Biochemist: The target is a signal transduction histidine kinase dimerisation/phosphoacceptor domain-containing protein from a Gemmatimonadaceae bacterium.

Target sequence: MVDSRNDESAGDCEERIAKFQQLAARLQHDINSPLTALLAEAQMLALDERLPEVHSADVEQIVELARRVAAVVRELDSLRGEVAPA

Starting nanobody, numbered sequentially: QVQLVESGGGLVQAGGSLRLSCTASGRTSGIIAAAWFRQAPGKERDRVSAIIFIGGSTWYHDSVKGRFTISRDNAKNTVYLQMNSLKPEDTAVYYCAALALENGNIENITWYWGQGTQVTVSS

Folding the sequences together gives this model.
């Protein structure tokens, strides 16, 4: 079975690559959507001047952790190809 | 890149109603959330209400729950604050704020602010 798949034409290989790129794009979108909402909530809270000072550091940490996750998810760009030129 | 213009403020008697509007122009496709803030003279700026566009969740300060409603018309790039049962303590300059992603990049978040609209509630 494995050997028969390795005998496939370049067209099969291109199809597999395209499917993988589509999966990466879908995962990136599906993760970035709730992550965006999380960042929005944290940023709104950080701007609330009535936020007790004891909690300000916690909110800043949440924002920083969310940014780090976004950076990791952004690595999927390499699977989708290079970022479009400006 | 995004400009916000508030409107709908004014003078109203206690118990009355006003509807504030915040219309965005420019590169509005990256806006992911909006909020209303208010600041009375000599006081710190307070968040009044917020709406997160993804998922549609809303938030209200306890002092305005049941009286104020935030809503959005995506086709008009406009967010509203319906203010009912107004009290003199609601008197403030109300600011619209929008949180936007630059170039769709979640790591590049920018706040945009309107210039504010005065709301005065007389007793």
């Amino acid at each position: 079975m494995v050997d028969s798949r390795n005998d496939e034409s370049a067209g099969d290989c291109e199809e597999r690559i395209a499917k993988f790129q589509q999966l990466a794009a879908r995962l990136q979108h599906d993760i970035n959507s709730p992550l965006t909402a999380l960042l929005a909530e944290a940023q709104m809270l950080a701007l609330d001047e009535r936020l007790p000072e004891v909690h300000s550091a916690d909110v800043e940490q949440i924002v920083e952790l969310a940014r780090r996750v976004a950076a990791v998810v952004r690595e999927l760009d390499s699977l989708r190809g290079e970022v479009a030129p400006a | 890149q995004v400009q916000l213009v508030e409107s709908g403020g004014g003078l109203v008697q206690a118990g009355g109603s006003l509807r504030l509007s915040c219309t965005a122009s420019g590169r509005t496709s990256g806006i992911i959330a909006a909020a209303w803030f208010r600041q009375a003279p000599g006081k710190e700026r307070d968040r009044v209400s917020a709406i997160i566009f993804i998922g549609g969740s809303t938030w209200y300060h306890d002092s305005v729950k049941g009286r104020f409603t935030i809503s959005r018309d995506n086709a008009k790039n406009t967010v509203y604050l319906q203010m009912n049962s107004l009290k003199p303590e609601d008197t403030a300059v109300y600011y619209c704020a929008a949180l936007a992603l630059e170039n769709g990049n979640i790591e590049n978040i920018t706040w945009y602010w309107g210039q504010g609209t005065q709301v005065t509630v007389s007793s």

All structures and binding effects here are computed, not measured.

Does I52D+S57N make the nanobody stick better?

Structural biologist: No, it makes predicted binding worse. In the parent's CDR2, I52 lies against target A40 and E41, and S57 hydrogen-bonds to that glutamate. The mutant cannot be placed reliably, but an aspartate beside target E41 could replace useful packing with repulsion.

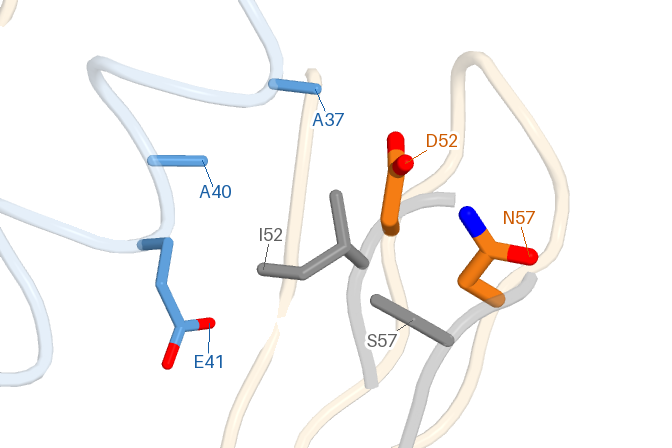
I52D+S57N near target A37, A40 and E41, with old side chains gray, new ones orange and target residues blue. In every panel, a dashed line is a polar contact in that particular model; the discussion ignores those that don't recur across predictions.

Biochemist: Is A34V+I54V+T110V a better binder, a worse one, or equivalent?

Structural biologist: Equivalent in the predictions, so the parent stays. Shortening I54 keeps contact with target A37 but gives up target S33 and T36. Binder position 34 only grazes target M44 either way, and neither side chain at 110 makes a lasting contact.

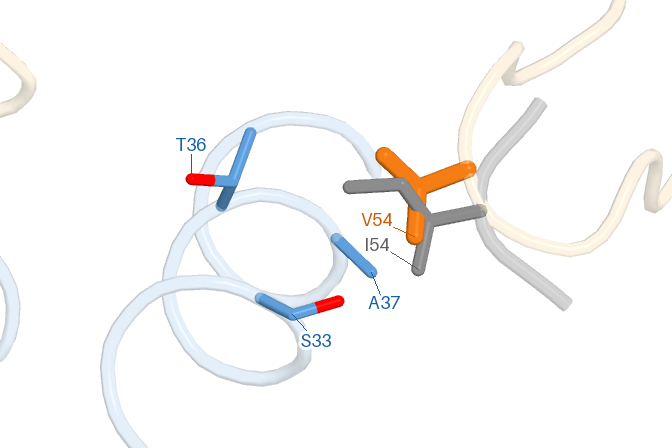
I54V beside target S33, T36 and A37.

Biochemist: Would swapping the parent for A35D+L99W improve our hit?

Structural biologist: No, a large setback is predicted. Binder A35 rests on target M44, and binder L99 on target A40 and Q43. With no dependable structure for the mutant, I can only suggest that a charge beside methionine, an oversized indole, or both spoil the fit.

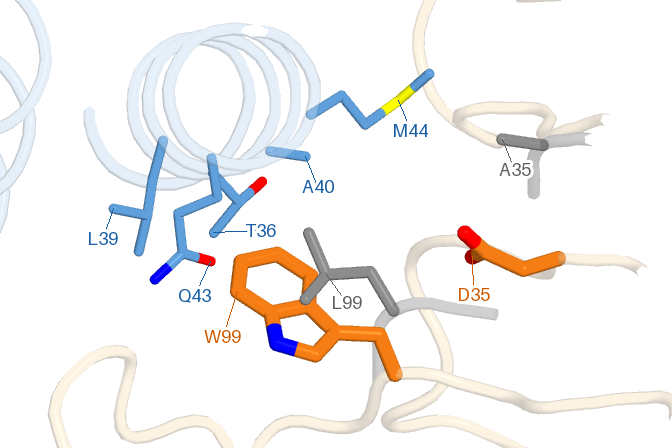
A35D+L99W with target T36, L39, A40, Q43 and M44.

Biochemist: Does A35Q+S57R+I109T sacrifice binding strength?

Structural biologist: No, predicted strength improves greatly, and this becomes the parent. Binder Q35 still meets target M44, while R57 replaces serine's hydrogen bond to target E41 with a salt bridge. In CDR3, I109T trades packing against target L39 for hydrogen bonds to target Q43 and R67. Better pairing of polar groups plausibly helps, though no single substitution can take the credit.

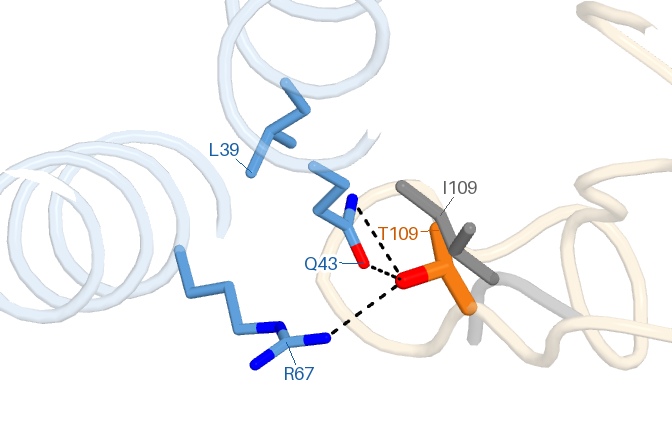
I109T among target L39, Q43 and R67.

Biochemist: How does G55N+N105Q stack up against the parent?

Structural biologist: Ahead of it on predicted binding, so both substitutions carry forward. Binder N55 brushes target A37, where glycine has no stable contact. Binder Q105 lies against target R74, whereas asparagine hydrogen-bonds to it, and binder I54 shifts from target T36 to A37. These small changes do not clearly explain the gain.

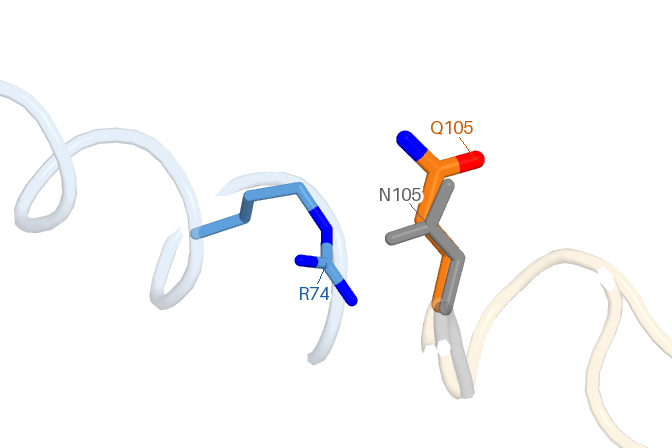
N105Q next to target R74.

Biochemist: Does Q35A+N55D+I106L make the binder hold on better?

Structural biologist: No, computed binding is worse. Binder L106 gains target L35, T36 and L39 while losing A70, but binder A35 now only skims target M44. Binder R57 also loses its packing against target E41, and D55 adds a negative charge to the loop facing that glutamate. Those costs may outweigh leucine's wider reach.

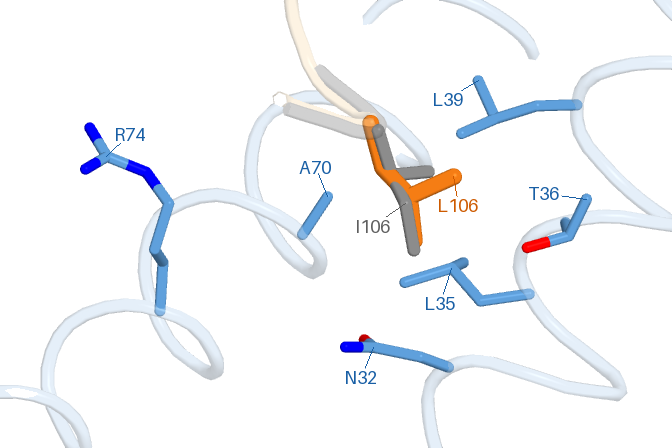
I106L with target N32, L35, T36, L39, A70 and R74.

Biochemist: How do you rate N55V+I106Y: better, worse or equivalent?

Structural biologist: A much worse binder, by prediction. Binder position 55 remains marginal against target A37. The tyrosine keeps target N32 but exchanges A70 for T36, so it no longer links the two helical stretches. A rigid aromatic ring may fit poorly there, although valine could share the blame.

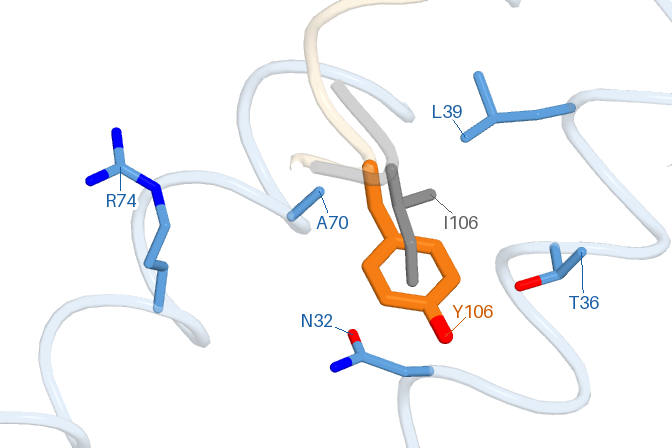
I106Y with target N32, T36, L39, A70 and R74.

Biochemist: Would moving to Q35A+Q105N+T109L be an improvement?

Structural biologist: No, it is expected to be a major setback. Binder positions 35 and 105 still touch target M44 and R74, respectively. Leucine at 109 settles against target L39 but lacks the hydroxyl of threonine, and the hydrogen bonds to target Q43 and R67 disappear. That seems the likeliest cost.

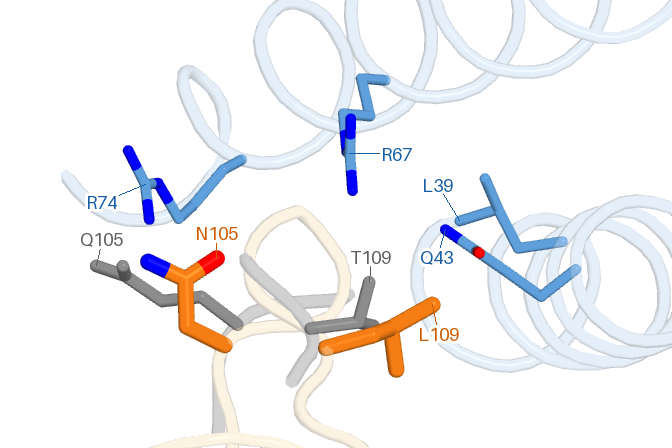
Q105N+T109L near target L39, Q43, R67 and R74.

Biochemist: Does I54F+R57Y give up binding strength?

Structural biologist: Yes, a great deal of predicted strength is lost. Binder F54 retains target S33 but loses A37. Binder Y57 still leans on target E41, yet a neutral ring cannot supply arginine's salt bridge, suggesting that contact alone is insufficient there.

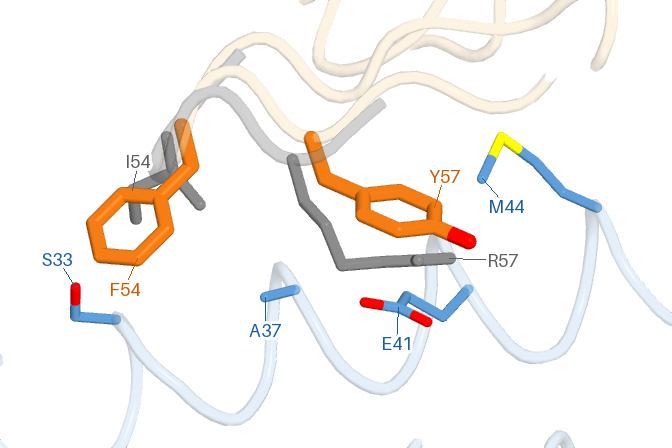
I54F+R57Y beside target S33, A37, E41 and M44.

Biochemist: Where does Q35V+I52W+E107T stand against the parent?

Structural biologist: Far behind it in modelled binding. Binder T107 offers target R74 a hydrogen bond in place of a salt bridge and loses target R67. Binder W52 no longer reaches target A40, while V35 keeps target M44. Both the lost charge pair and the extra bulk in CDR2 may matter.

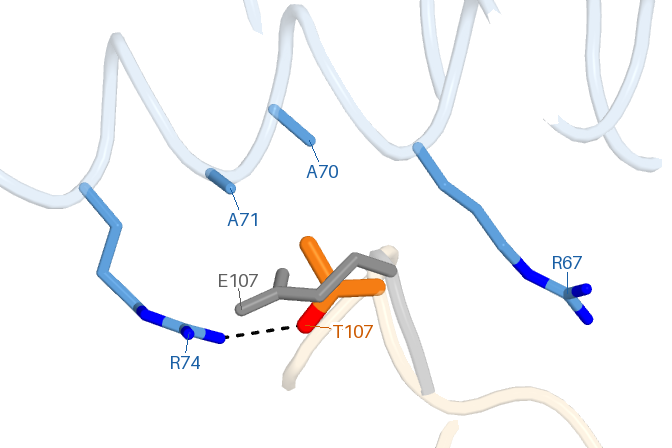
E107T among target R67, A70, A71 and R74.

Biochemist: Does I52R+T109Q tighten binding?

Structural biologist: No, it is predicted to weaken it. Binder R52 gains a salt bridge to target E41 but loses target A40. Binder Q109 touches target L39 and hydrogen-bonds to Q43, without the bond to R67. The added charge pair apparently does not make up for the losses.

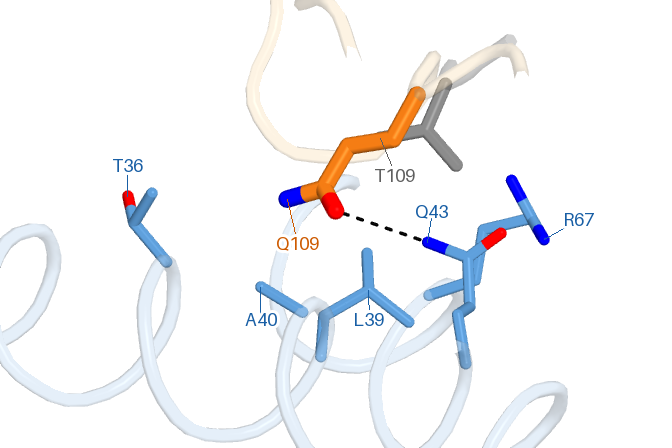
T109Q with target T36, L39, A40, Q43 and R67.

Biochemist: Is A50L+R57H+L99F better, worse or about the same?

Structural biologist: Far worse, as computed, and with no trustworthy bound arrangement. In the parent, A50 touches target M44 and L99 sits against target A40 and Q43, so larger side chains might crowd that helix. Histidine, being mostly neutral, would also be a poor replacement for arginine opposite target E41.

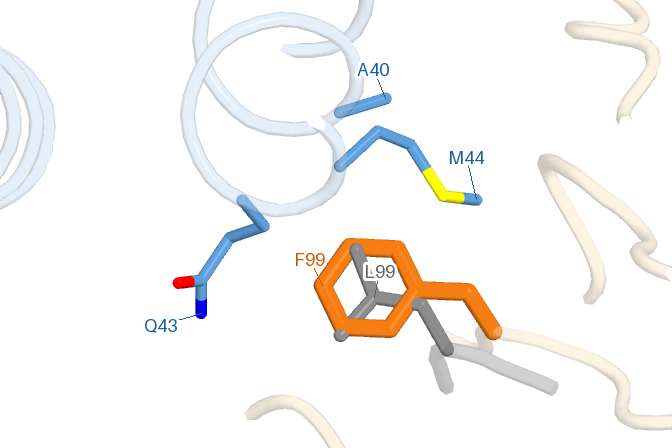
L99F near target A40, Q43 and M44.

Biochemist: Would replacing the parent with A33G+I106L improve our hit?

Structural biologist: Yes, an improvement is predicted, and this is the new parent. Binder L106 keeps target N32 and A70 and adds L35, T36 and L39, a largely nonpolar patch suited to leucine. In CDR1, G33 drops a faint contact with target A40, which neighboring I32 now engages. I106L also appears in an earlier losing mutant, so its accompanying substitutions evidently matter.

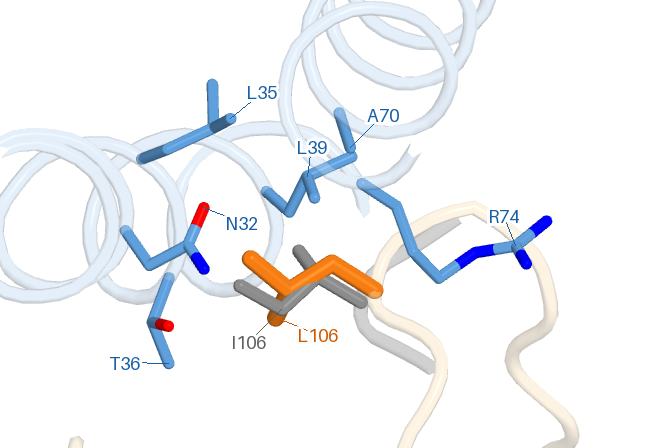
I106L among target N32, L35, T36, L39, A70 and R74.

Biochemist: Does G33A+I52T+T109I cost binding strength?

Structural biologist: Yes, modelled strength falls sharply. Binder position 33 hardly meets target M44 either way, but T52 loses target A40 and E41. Binder I109 rests on target L39 and has a backbone hydrogen bond with R67, but none with Q43. Reduced CDR2 packing and that missing bond are both plausible causes.

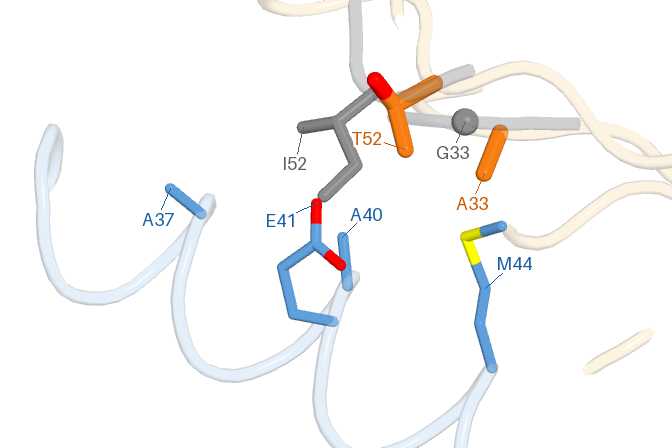
G33A+I52T with target A37, A40, E41 and M44.

Biochemist: How does G33I+Q35M compare with the parent?

Structural biologist: It falls far behind in the predictions. Binder I33 reaches target A40 and Q43, while position 35 switches from target M44 to L47. Framework R47 loses its packing against target M44 and D48, so the added bulk may unsettle the surrounding interface.

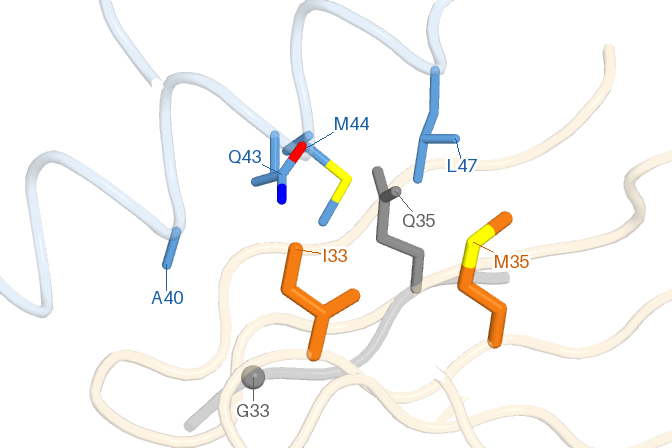
G33I+Q35M beside target A40, Q43, M44 and L47.

Biochemist: Does I51V+L99Y+E107D help the binder stick?

Structural biologist: No, expected binding is much worse. Binder Y99 leaves target A40 and hydrogen-bonds to Q43 and R67, while binder T109 loses its bond to target Q43, perhaps through competition. The shorter D107 keeps the salt bridge to target R74 but loses R67. Binder V51 gives up only a glancing contact with target M44.

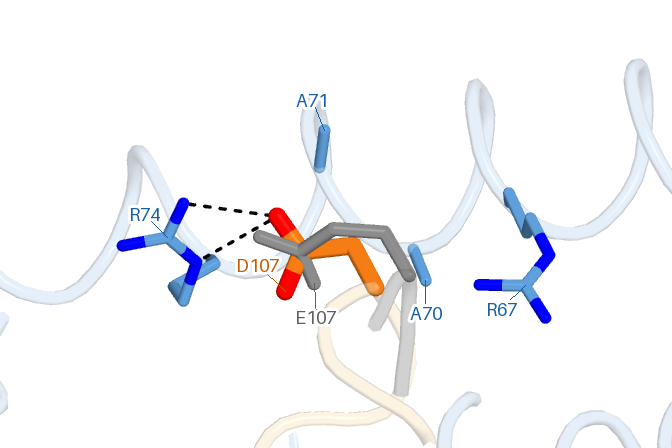
E107D near target R67, A70, A71 and R74.

Biochemist: Which design is best overall?

Structural biologist: The one carrying A33G+A35Q+G55N+S57R+N105Q+I106L+I109T. It is predicted to bind far better than the starting nanobody, with a confidently modelled interface.

Its sequence is: QVQLVESGGGLVQAGGSLRLSCTASGRTSGIIGAQWFRQAPGKERDRVSAIIFINGRTWYHDSVKGRFTISRDNAKNTVYLQMNSLKPEDTAVYYCAALALENGQLENTTWYWGQGTQVTVSS

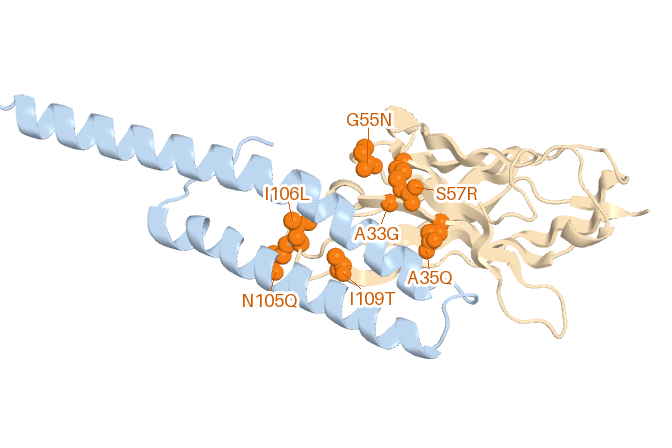
The final complex, with the target pale blue, the binder pale orange and side chains that differ from the start as orange spheres.

Biochemist: What does this target want from a binder?

Structural biologist: The predictions favor aliphatic packing along its helices, flanked by matched polar groups. Binder I52 and L99 cover the area around target A40, and binder L106 spans target N32, L35, T36, L39 and A70. Binder Q35, F37, R47 and W111 together cover target M44 and L47.

On the polar side, the favored binder has arginine at 57 for target E41, glutamate at 107 for target R74, and threonine's small hydroxyl-bearing side chain at 109 for target Q43 and R67.

Because the substitutions come in groups, each preference is an inference. With that limit, the predictions favor keeping binder position 33 tiny and avoiding aromatic rings at 52, 99 and 106, charged or polar residues at 52, loss of the positive charge at 57, and purely hydrophobic side chains at 109.